# A helical minibinder on a cupin surface

The starting design is a 71-residue, three-helix minibinder that rests against the strands and loops of its target, a cupin domain-containing protein from Eubacteriales. Every structure here is a computed model, and every binding outcome is a prediction rather than a measurement.

Target sequence: MPKHHAGDQFMFQRAMQDMESETFSGPAYVSTILEAENAAGAPSLHHVVFDEGVINNWHIHGGGQILLATDGVGYHQIEGEPVQILHPGDVAFCTPGAKQWHGGSADTQFAHITINTNPELTGLEWFDRISPEEYGWLSAETSQP

Starting design: MTRREEIEEKLRRVLEHLNDRAIQIFLIEILIEVFRDKAAEYREAGDEAWRRDAELTVEVLEELLEELRRQ

Backbone model:
């Protein structure tokens, strides 16, 4: 899988930018495909890349979120549910108000398109991150054939 | 359920969350390019199953795109 960095252009002729947030465990990158302000009542669309082993904290999007996996292997978990493993072509649905986290496997960058749905249901609330131990167990399970 | 039917079902669920035909078309056009690129990448790497899935995804997206443009 090609490695993506800040400043790289991807298939939309837009440079990716560093995701500067303490709610991510390490480097991640974002490029905006469609901003909600540009389309009345329309969801926003972003291309997001996580470096190897990078995850975000537990969080709630008021309007919900859809992840369309495009590169590498990633994880998505809704609170109280098993972790979903995402390969290219997989889709994760997070309904409004659901608490979730997601990110990349330790072995590859993980890339996805994010659709932030129901823009009228605003809000983004961040919580803690799963522990390094929890991530380590998940990573060990998903790296085995 | 066939693999094609699984792909179509998931993509239709995505489109249902995008309550705007112009945005649905825009997303599908983006995804076609993404999965064409992925199919080429998988072909070079010899990842036959993932290449086949990517190509099938493009076919479904093209059918959905045509359907949306007729509406």
């Amino acid at each position: 899988m090609p490695k993506h960095h800040a400043g790289d252009q991807f298939m939309f002729q837009r440079a990716m930018q560093d995701m500067e947030s303490e709610t991510f465990s390490g480097p991640a990158y974002v490029s905006t495909i469609l901003e909600a302000e540009n389309a009345a009542g329309a969801p926003s669309l972003h291309h997001v890349v996580f470096d190897e082993g990078v995850i975000n904290n537990w969080h709630i999007h008021g309007g919900g979120q859809i992840l369309l996996a495009t590169d590498g292997v990633g994880y998505h978990q809704i609170e109280g549910e098993p972790v979903q493993i995402l390969h290219p072509g997989d889709v994760a649905f997070c309904t409004p108000g659901a608490k979730q986290w997601h990110g990349g496997s330790a072995d590859t960058q993980f890339a996805h398109i994010t659709i932030n749905t129901n823009p009228e249901l605003t809000g983004l609330e961040w919580f803690d991150r799963i522990s390094p131990e929890e991530y380590g167990w998940l990573s060990a399970e998903t790296s085995q054939p | 359920m066939t693999r094609r039917e699984e792909i179509e079902e998931k993509l239709r669920r995505v489109l249902e969350h995008l309550n705007d035909r112009a945005i649905q078309i825009f997303l599908i056009e983006i995804l076609i390019e993404v999965f064409r690129d992925k199919a080429a990448e998988y072909r070079e790497a010899g990842d036959e199953a993932w290449r086949r899935d990517a190509e099938l995804t493009v076919e479904v997206l093209e059918e959905l795109l045509e359907e949306l443009r007729r509406q």

From the binder's first helix, Arg13, Val14 and His17 gather around target Phe93. Along the second, Ile23, Phe26, Val34 and Phe35 meet target Leu34, Ile33, Thr70 and Gly89, respectively, while Lys38 forms a salt bridge with target Asp71. The third helix sets Trp50 against target His87.

Each mutant is built on, and compared with, the best design so far, called the parent.

## V14E

Is V14E estimated to strengthen, weaken or preserve binding? It weakens it greatly, by this estimate. In the first helix, binder Val14 nestles against target Val91 and Phe93. With glutamate, the model finds no reliable placement for the binder, probably because burying a charge in this oily patch is costly.

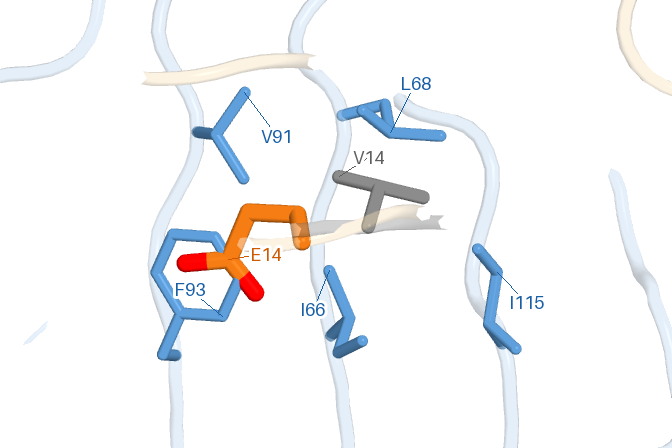
V14E laid onto the parent's pose, with the old side chain gray, the new one orange and target residues, including Val91 and Phe93, blue. These views use one predicted model apiece and draw its polar contacts as dashes; the text follows the consensus of the predictions, so the two can differ.

## L18D

How does L18D rate as a change to predicted binding? Very harmful, most likely. Binder Leu18, also in the first helix, only grazes target Pro43 and Ile115, yet aspartate leaves the docking uncertain. A short, charged side chain may lose its surrounding water here without finding a partner.

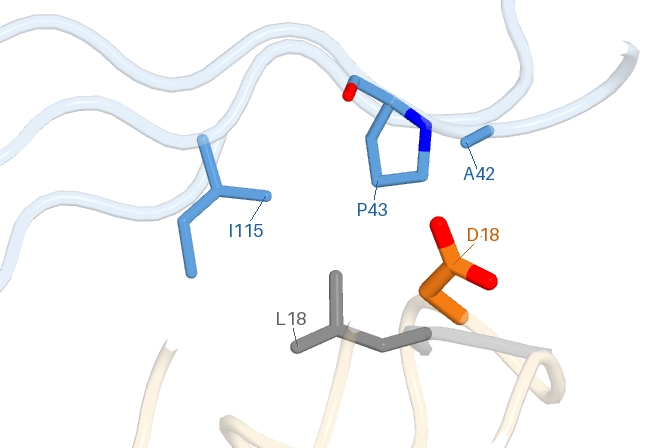
L18D laid onto the parent's pose, near target Ala42, Pro43 and Ile115.

## F26Y

Does the F26Y mutant retain less predicted affinity than the parent? No, it retains about the same. In the second helix, binder Phe26 leans on target Ile33, whereas tyrosine leans on neighboring Leu34. The added hydroxyl seems tolerated, but without a gain the replacement is not kept.

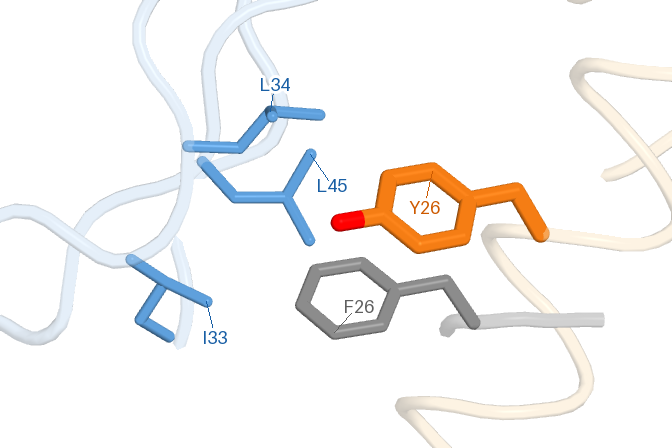
F26Y beside target Ile33, Leu34 and Leu45.

## K38Y

Is binding preserved, improved or reduced following K38Y? Reduced, the model predicts. Tyrosine cannot reproduce the salt bridge from Lys38, in the binder's second helix, to target Asp71, and the mutant has no dependable docked position. The charge pair may help hold this helix in place.

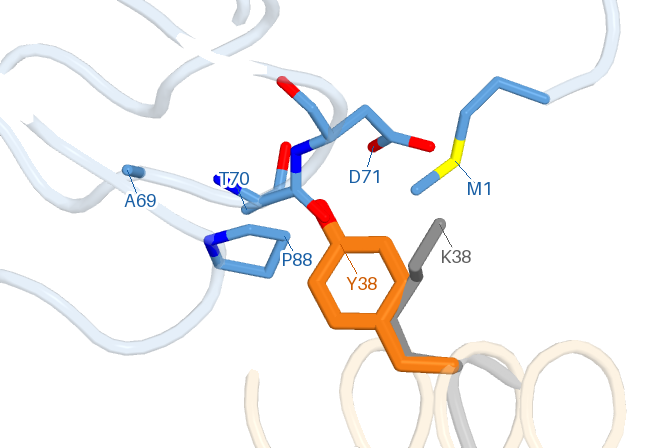
K38Y laid onto the parent's pose, near target Thr70, Asp71 and Pro88.

## I23P

After I23P, is the binder expected to bind more or less tightly? Far less tightly, it seems. Binder Ile23 touches target Leu34, but with proline no convincing complex emerges. Proline restricts the backbone and lacks an amide hydrogen, so it may distort the second helix as well as give up that contact.

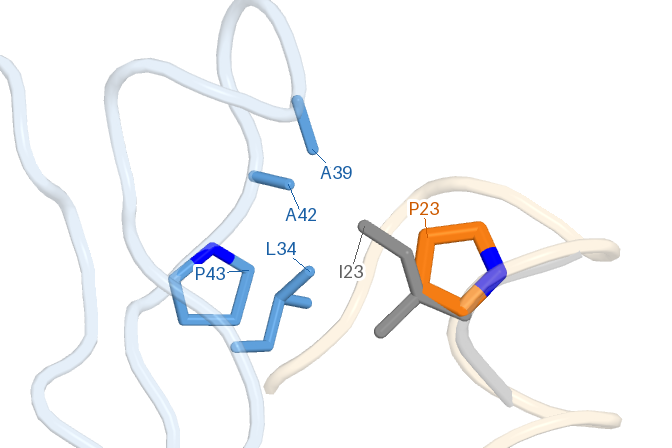
I23P laid onto the parent's pose, near target Leu34, Ala42 and Pro43.

## V34Y

At a best estimate, does V34Y strengthen, weaken or preserve binding? It weakens it sharply, by this prediction. Binder Val34 sits against target Thr70 from the middle of the second helix, and tyrosine leaves the pose in doubt. The ring is probably too large for the space valine fills.

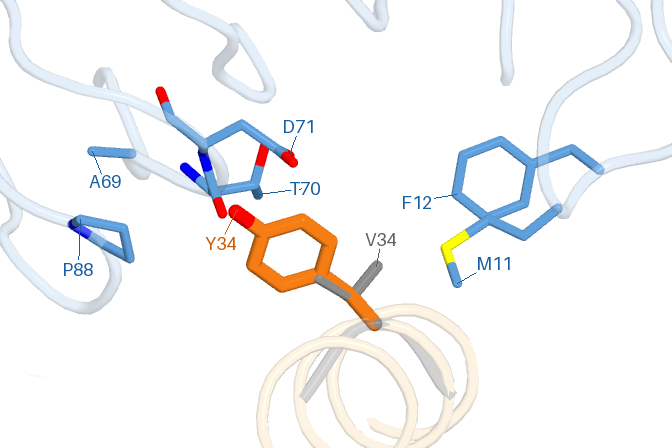
V34Y laid onto the parent's pose, near target Met11, Phe12 and Thr70.

## I23V

How should I23V be rated for predicted binding? Neutral, most likely, so the parent stays. Where binder Ile23 meets target Leu34, the smaller valine meets target Ala42. Trimming a carbon appears harmless, which suggests that proline's trouble lies more in its backbone than in its size.

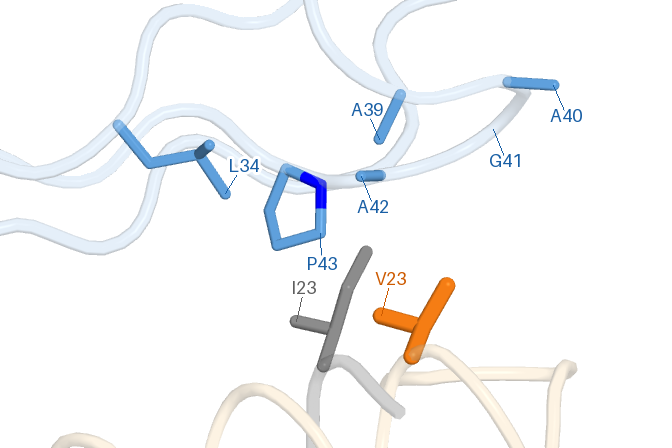
I23V with target Leu34 and the stretch from Ala39 to Pro43.

## V14F

Does V14F leave less predicted affinity than the parent has? Yes, much less. Binder Val14's fit against target Val91 and Phe93 gives way to an unreliable pose. Phenylalanine is nonpolar but bulky, so alongside V14E this suggests that the site is selective about both size and charge.

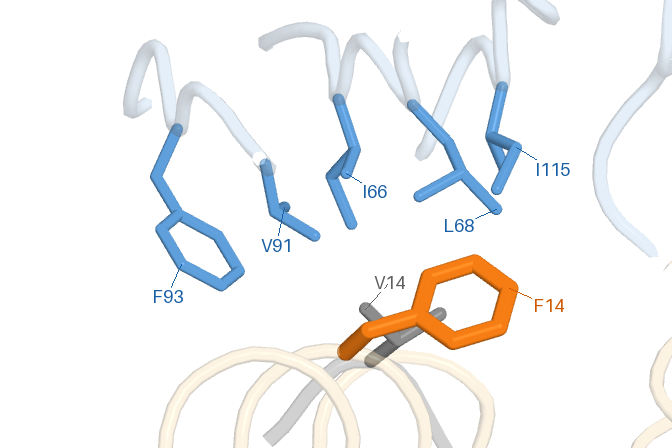
V14F among target Leu68, Val91 and Phe93.

## L31K

Following L31K, is modeled binding preserved, improved or reduced? Greatly reduced. Leu31, in the binder's second helix, just brushes target Ile113, yet the lysine mutant cannot be placed with any certainty. Even a light contact can lie in surroundings too nonpolar for a charge, which may be the case here.

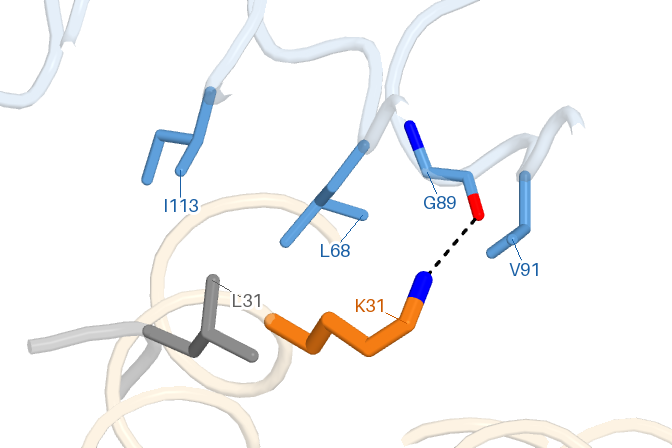
L31K near target Leu68, Val91 and Ile113.

## L18Q

With L18Q, is the binder predicted to hold on more or less tightly? Less tightly, it seems. Binder Leu18 skims target Pro43 and Ile115, while glutamine skims Gly41 and Pro43. Elsewhere, binder Lys10 reaches target Val91 and binder Tyr42 hydrogen-bonds to the backbone of target Thr70, without making up the loss. Polarity appears unwelcome at position 18, though less so than aspartate's charge.

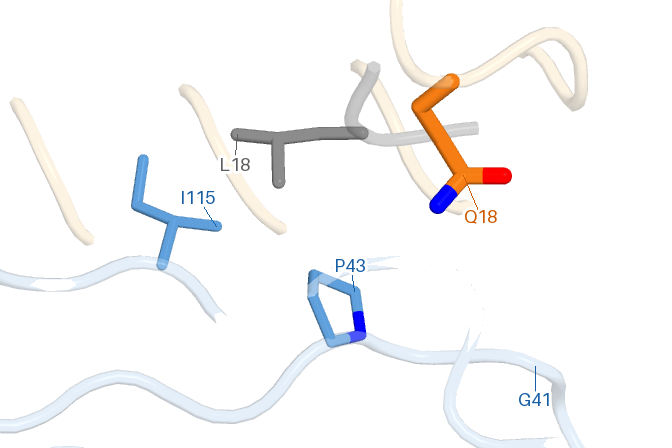
L18Q beside target Gly41, Pro43 and Ile115.

## L31F

Would L31F be expected to strengthen, weaken or preserve binding? It roughly preserves it, by this estimate. Binder Leu31 makes only glancing contact with target Ile113, while phenylalanine presses against Leu68, Thr70 and Ile113. There seems to be room for a larger nonpolar group, but no reward for it, so leucine stays.

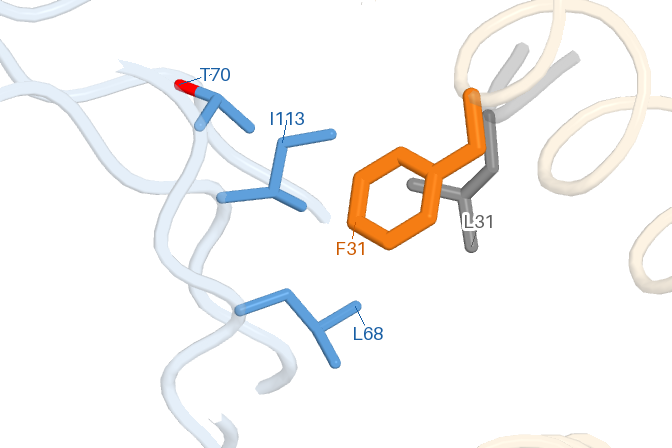
L31F with target Leu68, Thr70 and Ile113.

## E41M

How does E41M rate for modeled binding? Neutral, most likely, and it is not carried forward. Neither glutamate nor methionine keeps a lasting target contact from this spot late in the binder's second helix. The binder shifts and its Phe26 picks up target Leu45, with no evident benefit.

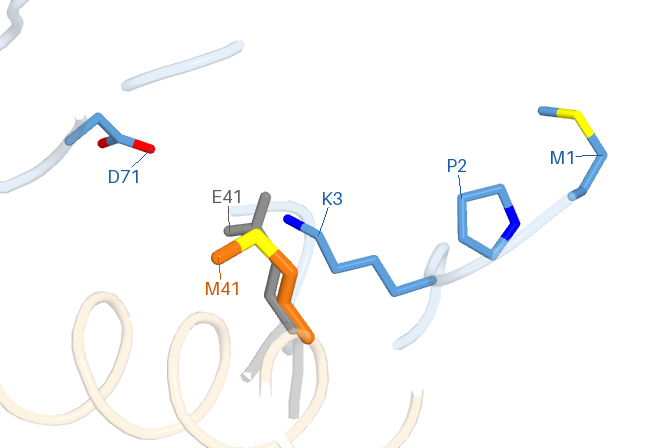
E41M with target Met1, Pro2, Lys3 and Asp71.

## L18W

Does the L18W mutant have less computed affinity than the parent? No, about the same, so the parent stands. Binder Leu18 lightly touches target Pro43 and Ile115, whereas tryptophan lies against both and against Thr117, hydrogen-bonding to that residue's backbone. The pose shifts, and binder Lys38 and Tyr42 gain contacts with target Thr70. Position 18 apparently accepts bulk if it is mostly nonpolar.

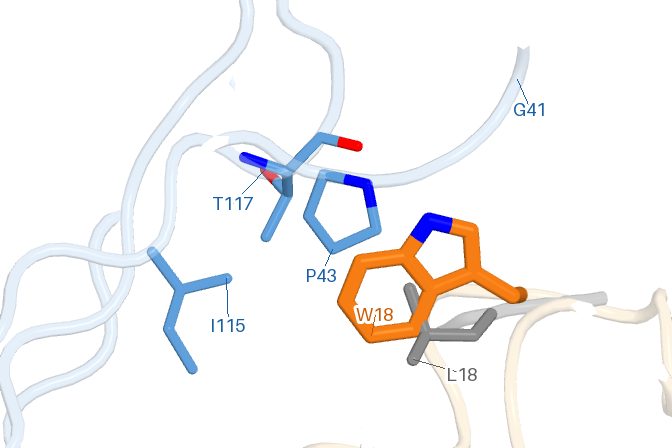
L18W with the old binder laid onto the new pose, near target Pro43, Ile115 and Thr117.

## R51A

Is predicted binding preserved, improved or reduced following R51A? Greatly improved, and this mutant becomes the parent. Neither arginine nor alanine makes steady contact with the target from this position in the binder's third helix, although binder Lys10 now meets target Val91. The contacts do not explain so large a gain. Alanine favors helices, so an effect on the binder's own fold is one possibility.

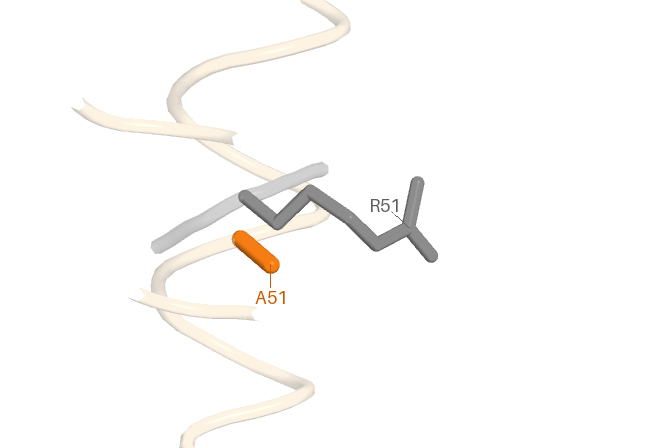
R51A, with no target residue close enough to be drawn.

## E41K

After E41K, does the modeled binder bind more or less tightly? Less tightly, it seems. In the new parent, binder Glu41 lies near the like-charged target Asp71, so reversing the charge might look helpful. Lysine, however, finds no steady partner on the target, and the contacts leave the loss unexplained.

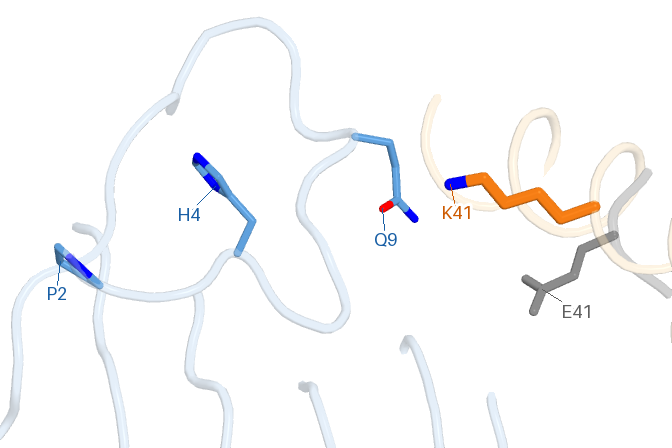
E41K with target Pro2, His4 and Gln9.

## L11W

What is the best estimate for L11W: stronger, weaker or unchanged binding? Much weaker, by this prediction. Leu11, in the binder's first helix, has no consistent target contact, while tryptophan reaches target Leu68 and Val91. Its bulk may disturb the packing of the binder's helices, though the contacts alone give no reason for the drop.

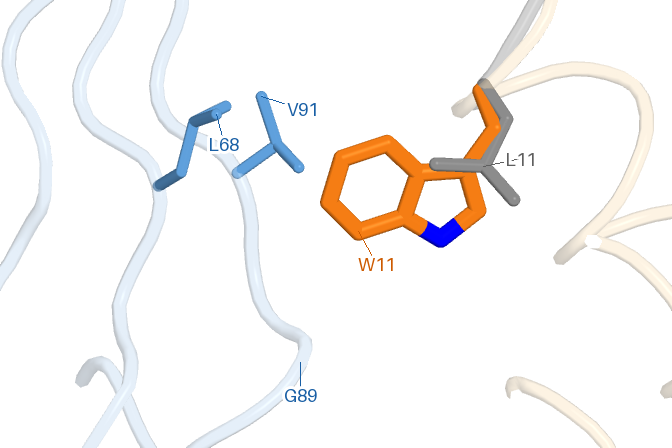
L11W near target Leu68, Gly89 and Val91.

## F35Y

How does F35Y rate as a change to expected binding? Beneficial, most likely, and it joins R51A in the parent. In the second helix, binder Phe35 lies against target Leu68, Pro88 and Gly89. Tyrosine keeps the latter two contacts and hydrogen-bonds to the backbone of target Ala69 and Gly89, a plausible source of the gain given its extra hydroxyl.

Elsewhere, binder Glu33 now meets target Phe10, and binder Asp37 touches target Ala6 and hydrogen-bonds to the backbone of Gly7. Binder Lys10 and His17 let go of target Val91 and Phe93, respectively.

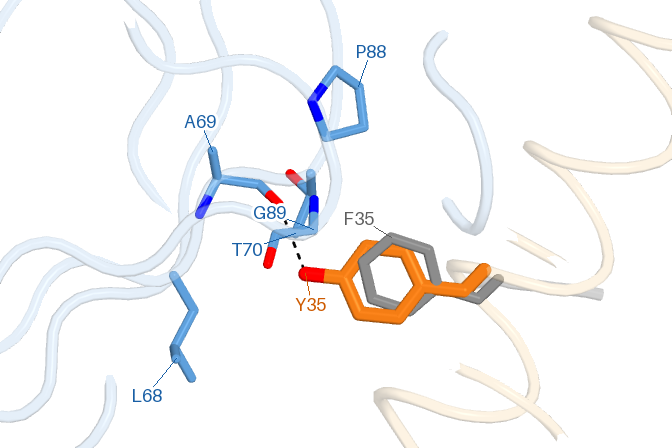
F35Y among target Leu68, Ala69, Pro88 and Gly89.

## R13F

Does the R13F mutant retain less predicted affinity than the parent? Yes, it retains less. Arginine and phenylalanine both rest on target Phe93 from the binder's first helix. In the mutant, however, binder Val14, Phe26 and Glu33 lose touch with target Phe93, Leu45 and Phe10, respectively. A rigid ring may seat the binder less well than arginine's flexible chain.

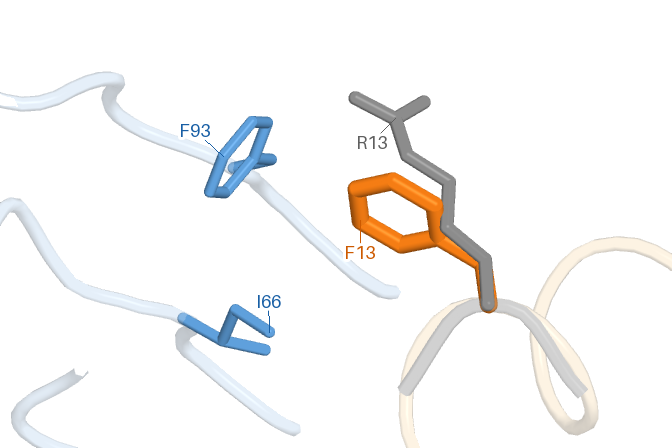
R13F beside target Ile66 and Phe93.

## The design with F35Y and R51A

The best design overall carries F35Y and R51A. It is predicted to bind far better than the starting design, and its interface is modeled with confidence.

Final design: MTRREEIEEKLRRVLEHLNDRAIQIFLIEILIEVYRDKAAEYREAGDEAWARDAELTVEVLEELLEELRRQ

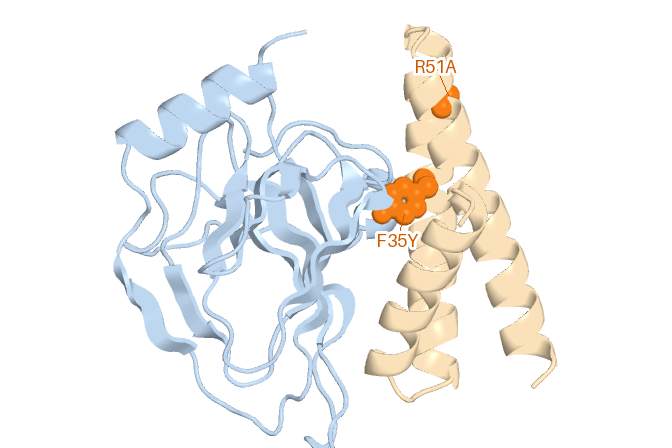
The whole final complex, with the target pale blue, the binder pale orange and the side chains changed by F35Y and R51A as orange spheres.

## What this target wants from a binder

The predictions favor a nonpolar face laid across the target's strands. At binder position 14, against target Leu68, Val91 and Phe93, they prefer compact valine to either glutamate or phenylalanine. At position 34, against target Met11 and Thr70, they prefer valine to tyrosine. Binder positions 18 and 31 are more forgiving of size: leucine suffices and the aromatic replacements are tolerated, but the polar or charged ones fare poorly. Near target Ile33 and Leu34, binder position 23 takes isoleucine or valine, and position 26 takes phenylalanine or tyrosine.

Around that face, the predictions favor well-placed polar groups: binder Tyr35 hydrogen-bonding to the backbone of target Ala69 and Gly89, and binder Lys38 pairing with target Asp71. They also favor keeping binder Arg13 against target Phe93, and alanine at binder position 51, away from the interface.

The binder replacements to avoid, by these models, are charges within the nonpolar face, large rings at positions 11, 13, 14, 34 and 38, proline at 23 and lysine at 41. Extra contacts alone do not guarantee better predicted binding.